The starting design was a 63-residue minibinder with three helices, set against a largely helical site on prephenate dehydrogenase from Idiomarinaceae.

Target sequence: MSDNLETVENKLQEHLQQLYRQVIDADQYLDDLRQQGKAKFQGIFAEQTVFESTGNRFQPYLNEIAANFEKWQHDKEDEQQLQLLVQQLQLMTETLARLKVIRQAG

Starting binder sequence: NNGKESKTRLKMLIKLGAIMGADVEEFIEIVKDNADDEEIKEELIELARRTFKEFEKFRKRNA

All structures and outcomes here were predicted by computation, and none was verified by experiment.

The binder's first helix supplied most of the interface. Its Met12, Leu13, Leu16, Ile19 and Met20 covered a hydrophobic surface that included the target's Leu5, Val8, Leu12, Leu82, Val86 and Leu89. The second helix lay beside target Asn4, Val8 and Lys11, while the third reached target Gln90 and Glu94. Each candidate was compared with the parent sequence, meaning the best design up to that point.

## Candidate 1: F55H

F55H on the binder left predicted binding flat against the parent sequence. Phe55, in the third helix, had rested against target Gln90, which the smaller, more polar histidine only grazed. Binder Asn62 meanwhile gained a contact with target Ala97. The phenylalanine contact seemed dispensable, but the edit was not kept.

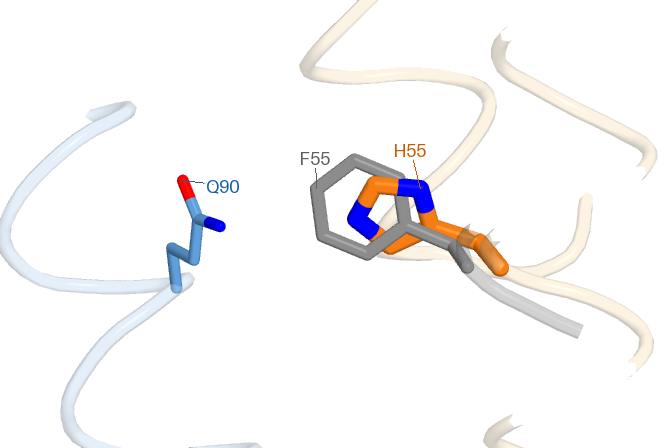
F55H is shown beside target Gln90, with the old side chain in gray, the new one in orange and the target in blue. Here and below, any dashes link polar atoms that lie close in one sampled model; the description keeps to bonds found in a majority of the models.

## Candidate 2: R9I and N34L

Against the target, the variant with R9I and N34L was predicted to perform far worse than the parent sequence. Binder Arg9, in the first helix, had touched target Glu79, and Asn34, in the second, had hydrogen-bonded to target Asn4. The variant could not be placed reliably, so there were no new contacts to show which edit did the harm. Both were dropped.

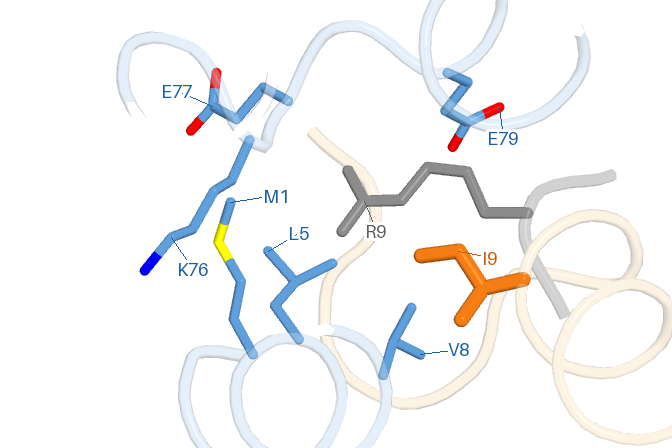
R9I is shown with target Met1, Leu5, Val8, Lys76, Glu77 and Glu79.

## Candidate 3: M12L

With M12L in place, the binder appeared in the model to outbind the parent sequence. At this first-helix position, leucine kept methionine's contacts with target Leu82 and Gln83 but gave up Glu79. Binder Leu13 traded target Val8 for Leu82, and binder Asn62 met target Ala97. Leucine is less flexible than methionine and may have settled against this patch at less cost. M12L was carried forward.

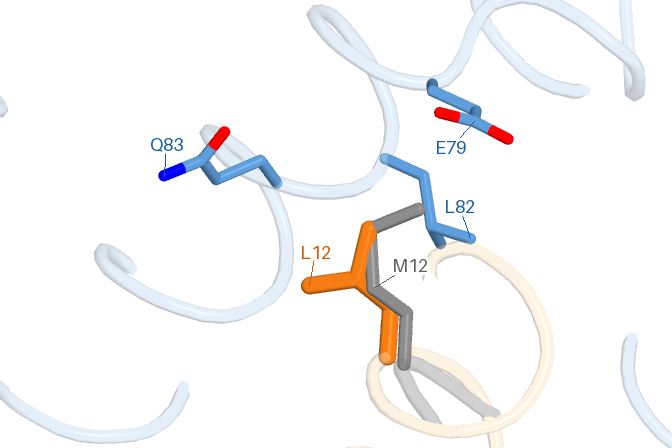
M12L is shown with target Glu79, Leu82 and Gln83.

## Candidate 4: R9K

R9K on the binder kept computed binding level with the parent sequence. Like arginine, lysine touched target Glu79, and it added a contact with Leu5, a hydrogen bond to the Lys76 backbone and a salt bridge with Glu77. Polar bonds often do little more than replace bonds to water, which may explain the lack of benefit. Arg9 stayed.

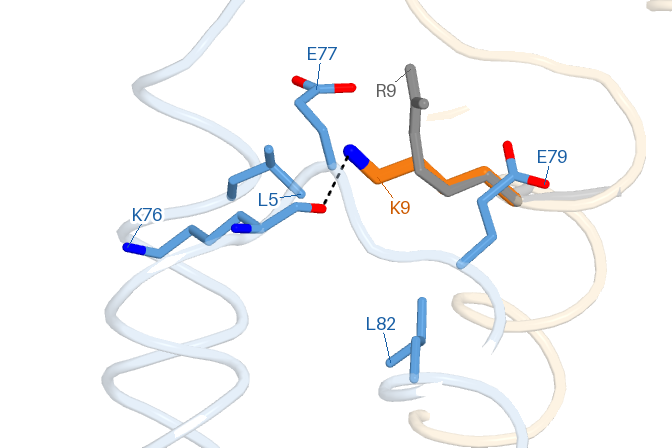
R9K is shown with target Leu5, Lys76, Glu77, Glu79 and Leu82.

## Candidate 5: M20L

The M20L variant performed far worse than the parent sequence in the prediction. At this first-helix position, both side chains touched target Lys11, Leu12 and His15, so the contacts did not explain the loss. Possibly the slender methionine fitted a space that branched leucine filled poorly. Met20 was retained.

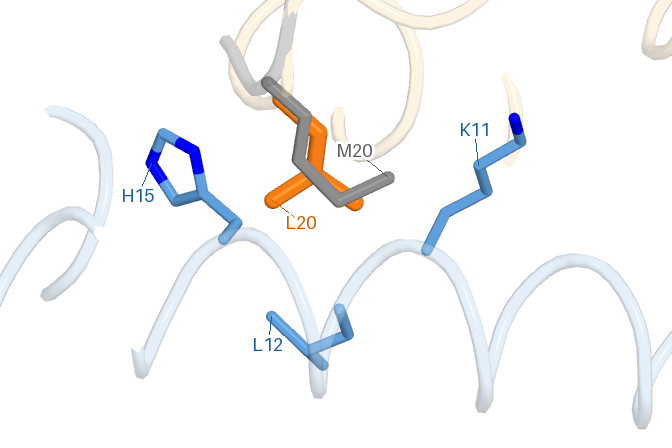
M20L is shown with target Lys11, Leu12 and His15.

## Candidate 6: E26R and F55M

With E26R and F55M in place, the binder was predicted to match the parent sequence. In the second helix, Glu26's salt bridge with target Lys11 gave way to an arginine that lay against target Thr7 and hydrogen-bonded to it. Binder Met55 touched target Thr93 instead of Gln90. These exchanges may have balanced out, and neither edit was kept.

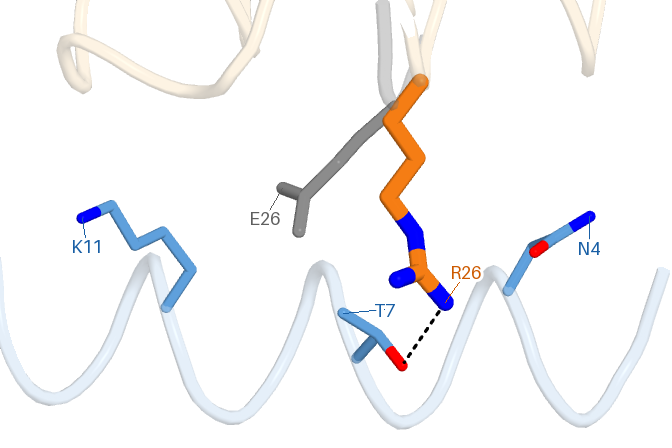
E26R is shown with target Asn4, Thr7 and Lys11.

## Candidate 7: R9L

R9L on the binder raised predicted binding above that of the parent sequence. Leucine kept the contact with target Glu79 and added Met1 and Glu77. Elsewhere, binder Leu12 regained target Glu79, Leu13 regained target Val8, and Phe27 reached target Lys11.

Despite the acidic neighbors, position 9 seemed to gain more from nonpolar packing than from positive charge. Isoleucine, tried earlier alongside N34L, branches nearer the backbone and suits helices less well, so shape may also have mattered. R9L was carried forward.

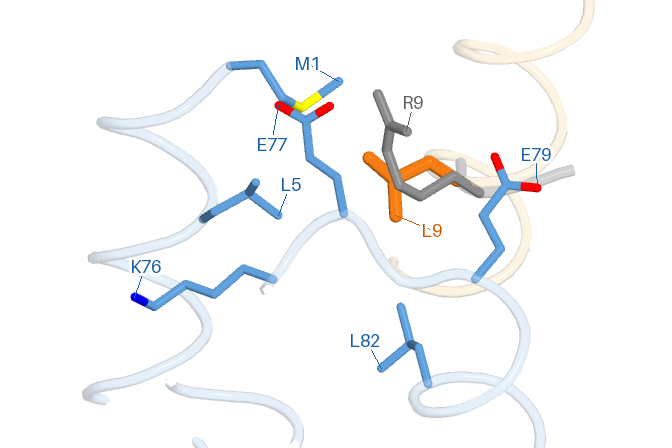
R9L is shown with target Met1, Leu5, Lys76, Glu77, Glu79 and Leu82.

## Candidate 8: L16D

Against the target, the L16D variant was computed to perform far worse than the parent sequence. Binder Leu16, in the first helix, had spanned target Leu12 and Val86, and with aspartate no dependable bound arrangement emerged. Burying a charge among hydrophobic side chains was probably too costly, and the edit was discarded.

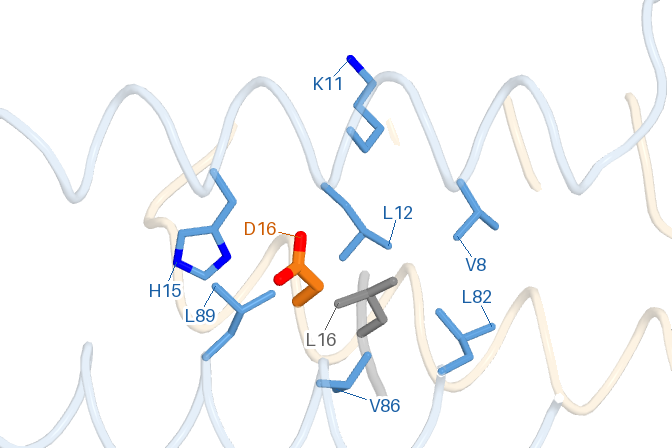
L16D is shown with nearby target residues, including Val8, Leu12, Leu82, Val86 and Leu89.

## Candidate 9: K11E

With K11E in place, the binder appeared to equal the parent sequence in modelled binding. Although it lay in the first helix, the binder's Lys11 made no lasting contact with the target, and neither did glutamate. That probably explained why reversing the charge mattered so little. The edit was not kept.

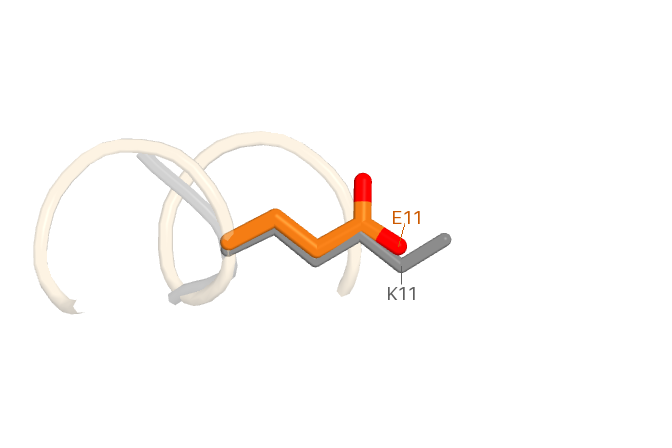
K11E is shown on the binder, with no target residue near enough to draw.

## Candidate 10: T8K

T8K on the binder left expected binding about where the parent sequence had it. Threonine and lysine both leaned on target Glu79 from the first helix. The new positive charge formed no salt bridge, a reminder that neighboring opposite charges need not pair. Thr8 stayed.

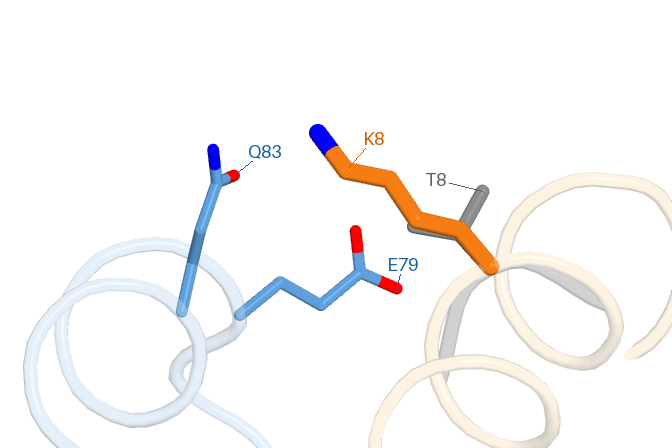
T8K is shown with target Glu79 and Gln83.

## Candidate 11: E5F and F55W

The variant with E5F and F55W was predicted to perform better than the parent sequence. Glu5, in a binder loop, had only brushed target Glu79, whereas phenylalanine lay against target Leu5. Trp55 kept the contact with target Gln90. Binder Ser6 gained a hydrogen bond to target Glu79, while binder Leu9 and Asn34 let go of target Met1.

The gain could have come from new hydrophobic contact, removal of an acid near Glu79, or the broader ring at position 55. Both edits were carried forward.

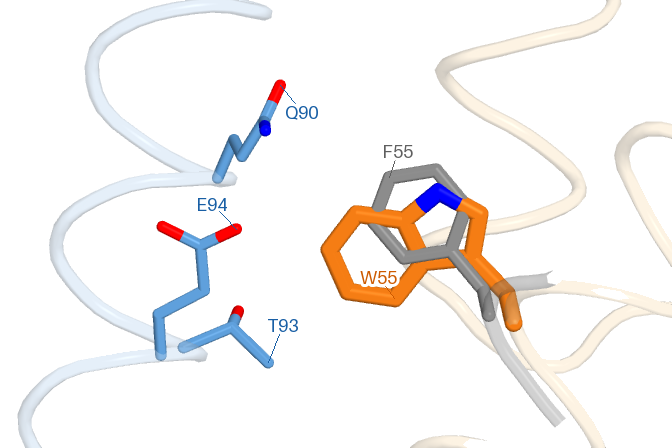
F55W is shown with target Gln90, Thr93 and Glu94.

## Candidate 12: L12P and I19R

With L12P and I19R in place, the binder was predicted to fall far short of the parent sequence. Binder position 12 lost target Glu79, Leu82 and Gln83, with proline only skimming Val86 and Gln90. Arg19 kept target Gln90 and formed a salt bridge with Glu94, but lost Leu89, and the binder shifted on the target. Proline may have distorted the first helix, and arginine may have suited the hydrophobic surface poorly. Neither was kept.

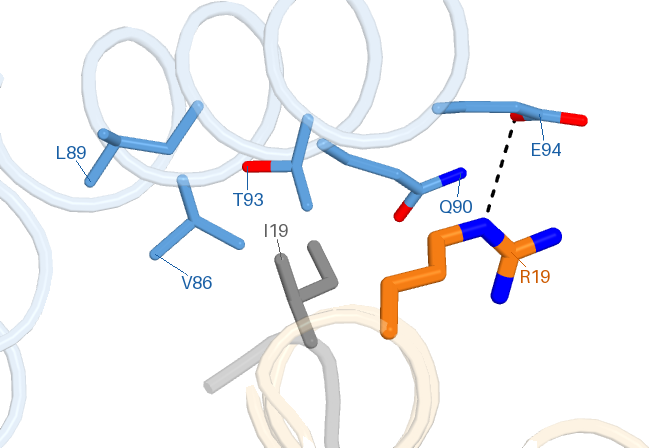
I19R is shown with target Val86, Leu89, Gln90, Thr93 and Glu94.

## Candidate 13: S6Y and I19Q

S6Y and I19Q on the binder sent predicted binding far below that of the parent sequence. The loop residue Ser6 had hydrogen-bonded to target Glu79, and Ile19 had sat against target Leu89 and Gln90. The variant's placement was too uncertain to interpret. Either a bulky tyrosine or a polar glutamine could have been responsible, and both were dropped.

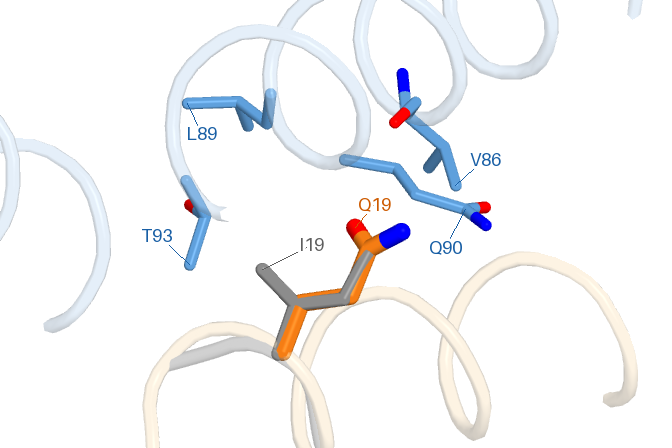
I19Q is shown with target Val86, Leu89, Gln90 and Thr93, with the variant laid onto the parent's pose.

## Candidate 14: E26D

Against the target, the E26D variant performed on par with the parent sequence in the model. Though shorter than glutamate, aspartate preserved both the packing and the salt bridge with target Lys11, suggesting that either acid could reach. Glu26 stayed.

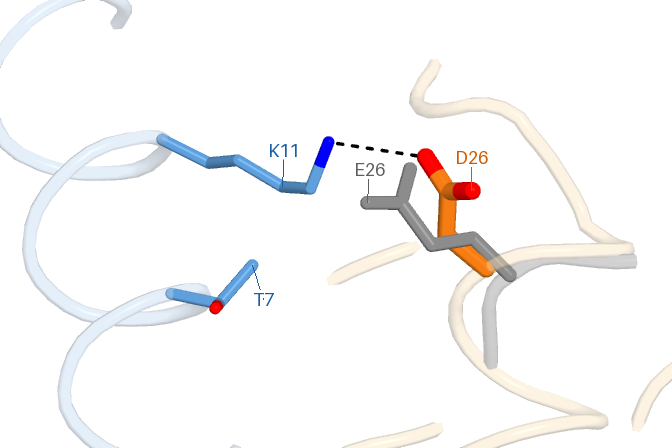
E26D is shown with target Thr7 and Lys11.

## Candidate 15: F5A and N34L

With F5A and N34L in place, the binder was expected to match the parent sequence. Ala5 lost target Leu5 and scarcely reached Met1. Leu34 replaced the hydrogen bond to target Asn4 with packing against Met1 and Asn4, while binder Asp33 took up a hydrogen bond to Asn4. Neither edit was kept. The tolerance of N34L here cast suspicion on R9I in candidate 2, though the backgrounds differed.

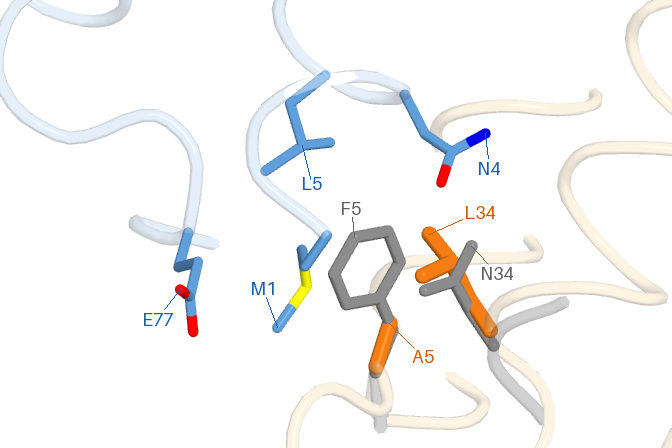
N34L and F5A are shown with target Met1, Asn4, Leu5 and Glu77.

## Candidate 16: I19F

I19F on the binder lowered computed binding relative to the parent sequence. Phenylalanine kept target Gln90 but touched Val86 in place of Leu89. Binder Lys15 lost its hydrogen bond to target Gln90, and binder Leu13 lost target Leu82. Though hydrophobic, the ring was probably too bulky to fit without disturbing its neighbors. Ile19 was retained.

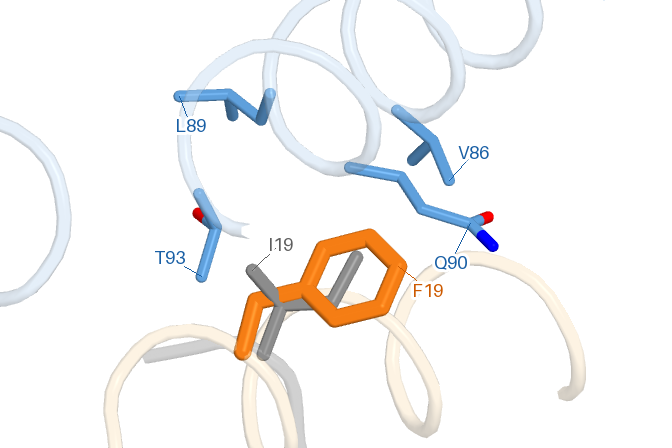
I19F is shown with target Val86, Leu89, Gln90 and Thr93.

## Candidate 17: F5L

The F5L variant was predicted to perform about as well as the parent sequence. Leucine touched the target's Leu5 just as phenylalanine had. Together with the alanine variant, this suggested that binder position 5 did not need an aromatic ring. The edit was not kept.

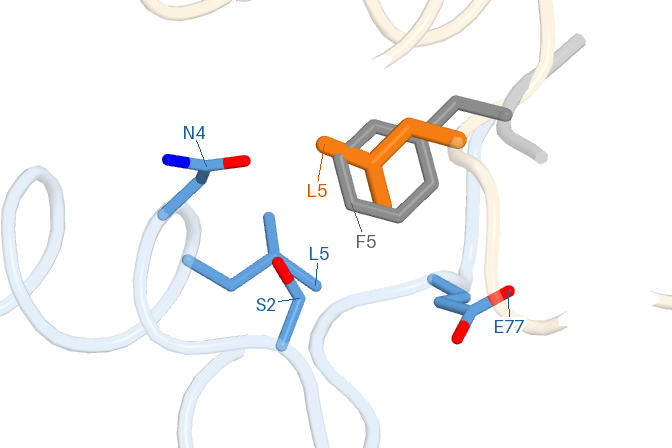
F5L is shown with target Ser2, Asn4, Leu5 and Glu77.

## Candidate 18: L12R and F27Y

With L12R and F27Y in place, the binder was predicted to underperform the parent sequence by a wide margin. Arg12 left target Glu79, Leu82 and Gln83 for Gln87. In the second helix, Tyr27 kept target Lys11 and hydrogen-bonded to His15, but lost Val8. The whole binder shifted, plausibly because more polar groups had entered hydrophobic sites, though the two edits could not be separated. Both were discarded.

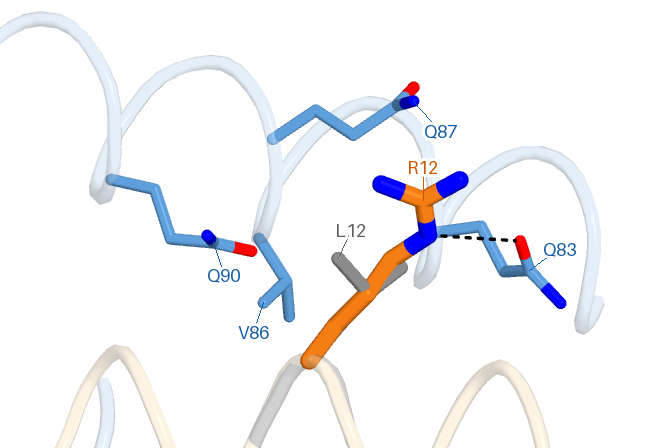
L12R is shown with target Gln83, Val86, Gln87 and Gln90, with the parent binder laid onto the new pose.

## The final design

The best design of the series was candidate 11, which carried E5F, R9L, M12L and F55W. It was predicted to bind far better than the start, and its interface was modelled with confidence.

Final binder sequence: NNGKFSKTLLKLLIKLGAIMGADVEEFIEIVKDNADDEEIKEELIELARRTFKEWEKFRKRNA

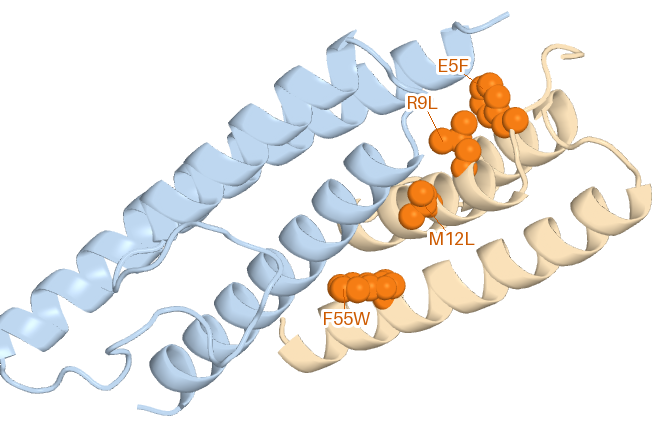
The final complex is shown with the target in pale blue, the binder in pale orange and the side chains that differ from the start as orange spheres.

For this target, the predictions favored a first helix with closely fitting aliphatic side chains. Leucine was preferred at binder position 9, against target Glu77 and Glu79, and at position 12, against target Leu82 and Gln83. Binder Leu13, Leu16 and Ile19 covered the hydrophobic surface from target Leu5 and Val8 across to Val86 and Leu89, while Lys15 hydrogen-bonded to target Gln90. Position 20, beside target Leu12 and His15, strongly favored methionine over leucine.

The surrounding positions were more forgiving. Either acid at binder position 26 paired with target Lys11, and positions 8 and 11 tolerated changes of charge. A nonpolar residue at position 5 was favored in combination with Trp55, though their separate contributions remained unresolved.

The predictions argued against an acid at binder position 16 and an aromatic ring at 19. Less directly, paired edits warned against proline or arginine at 12, polar residues at 19 and isoleucine at 9. Across the series, a new salt bridge or hydrogen bond was no guarantee of better predicted binding, and preserving the fit of the hydrophobic center appeared to matter most.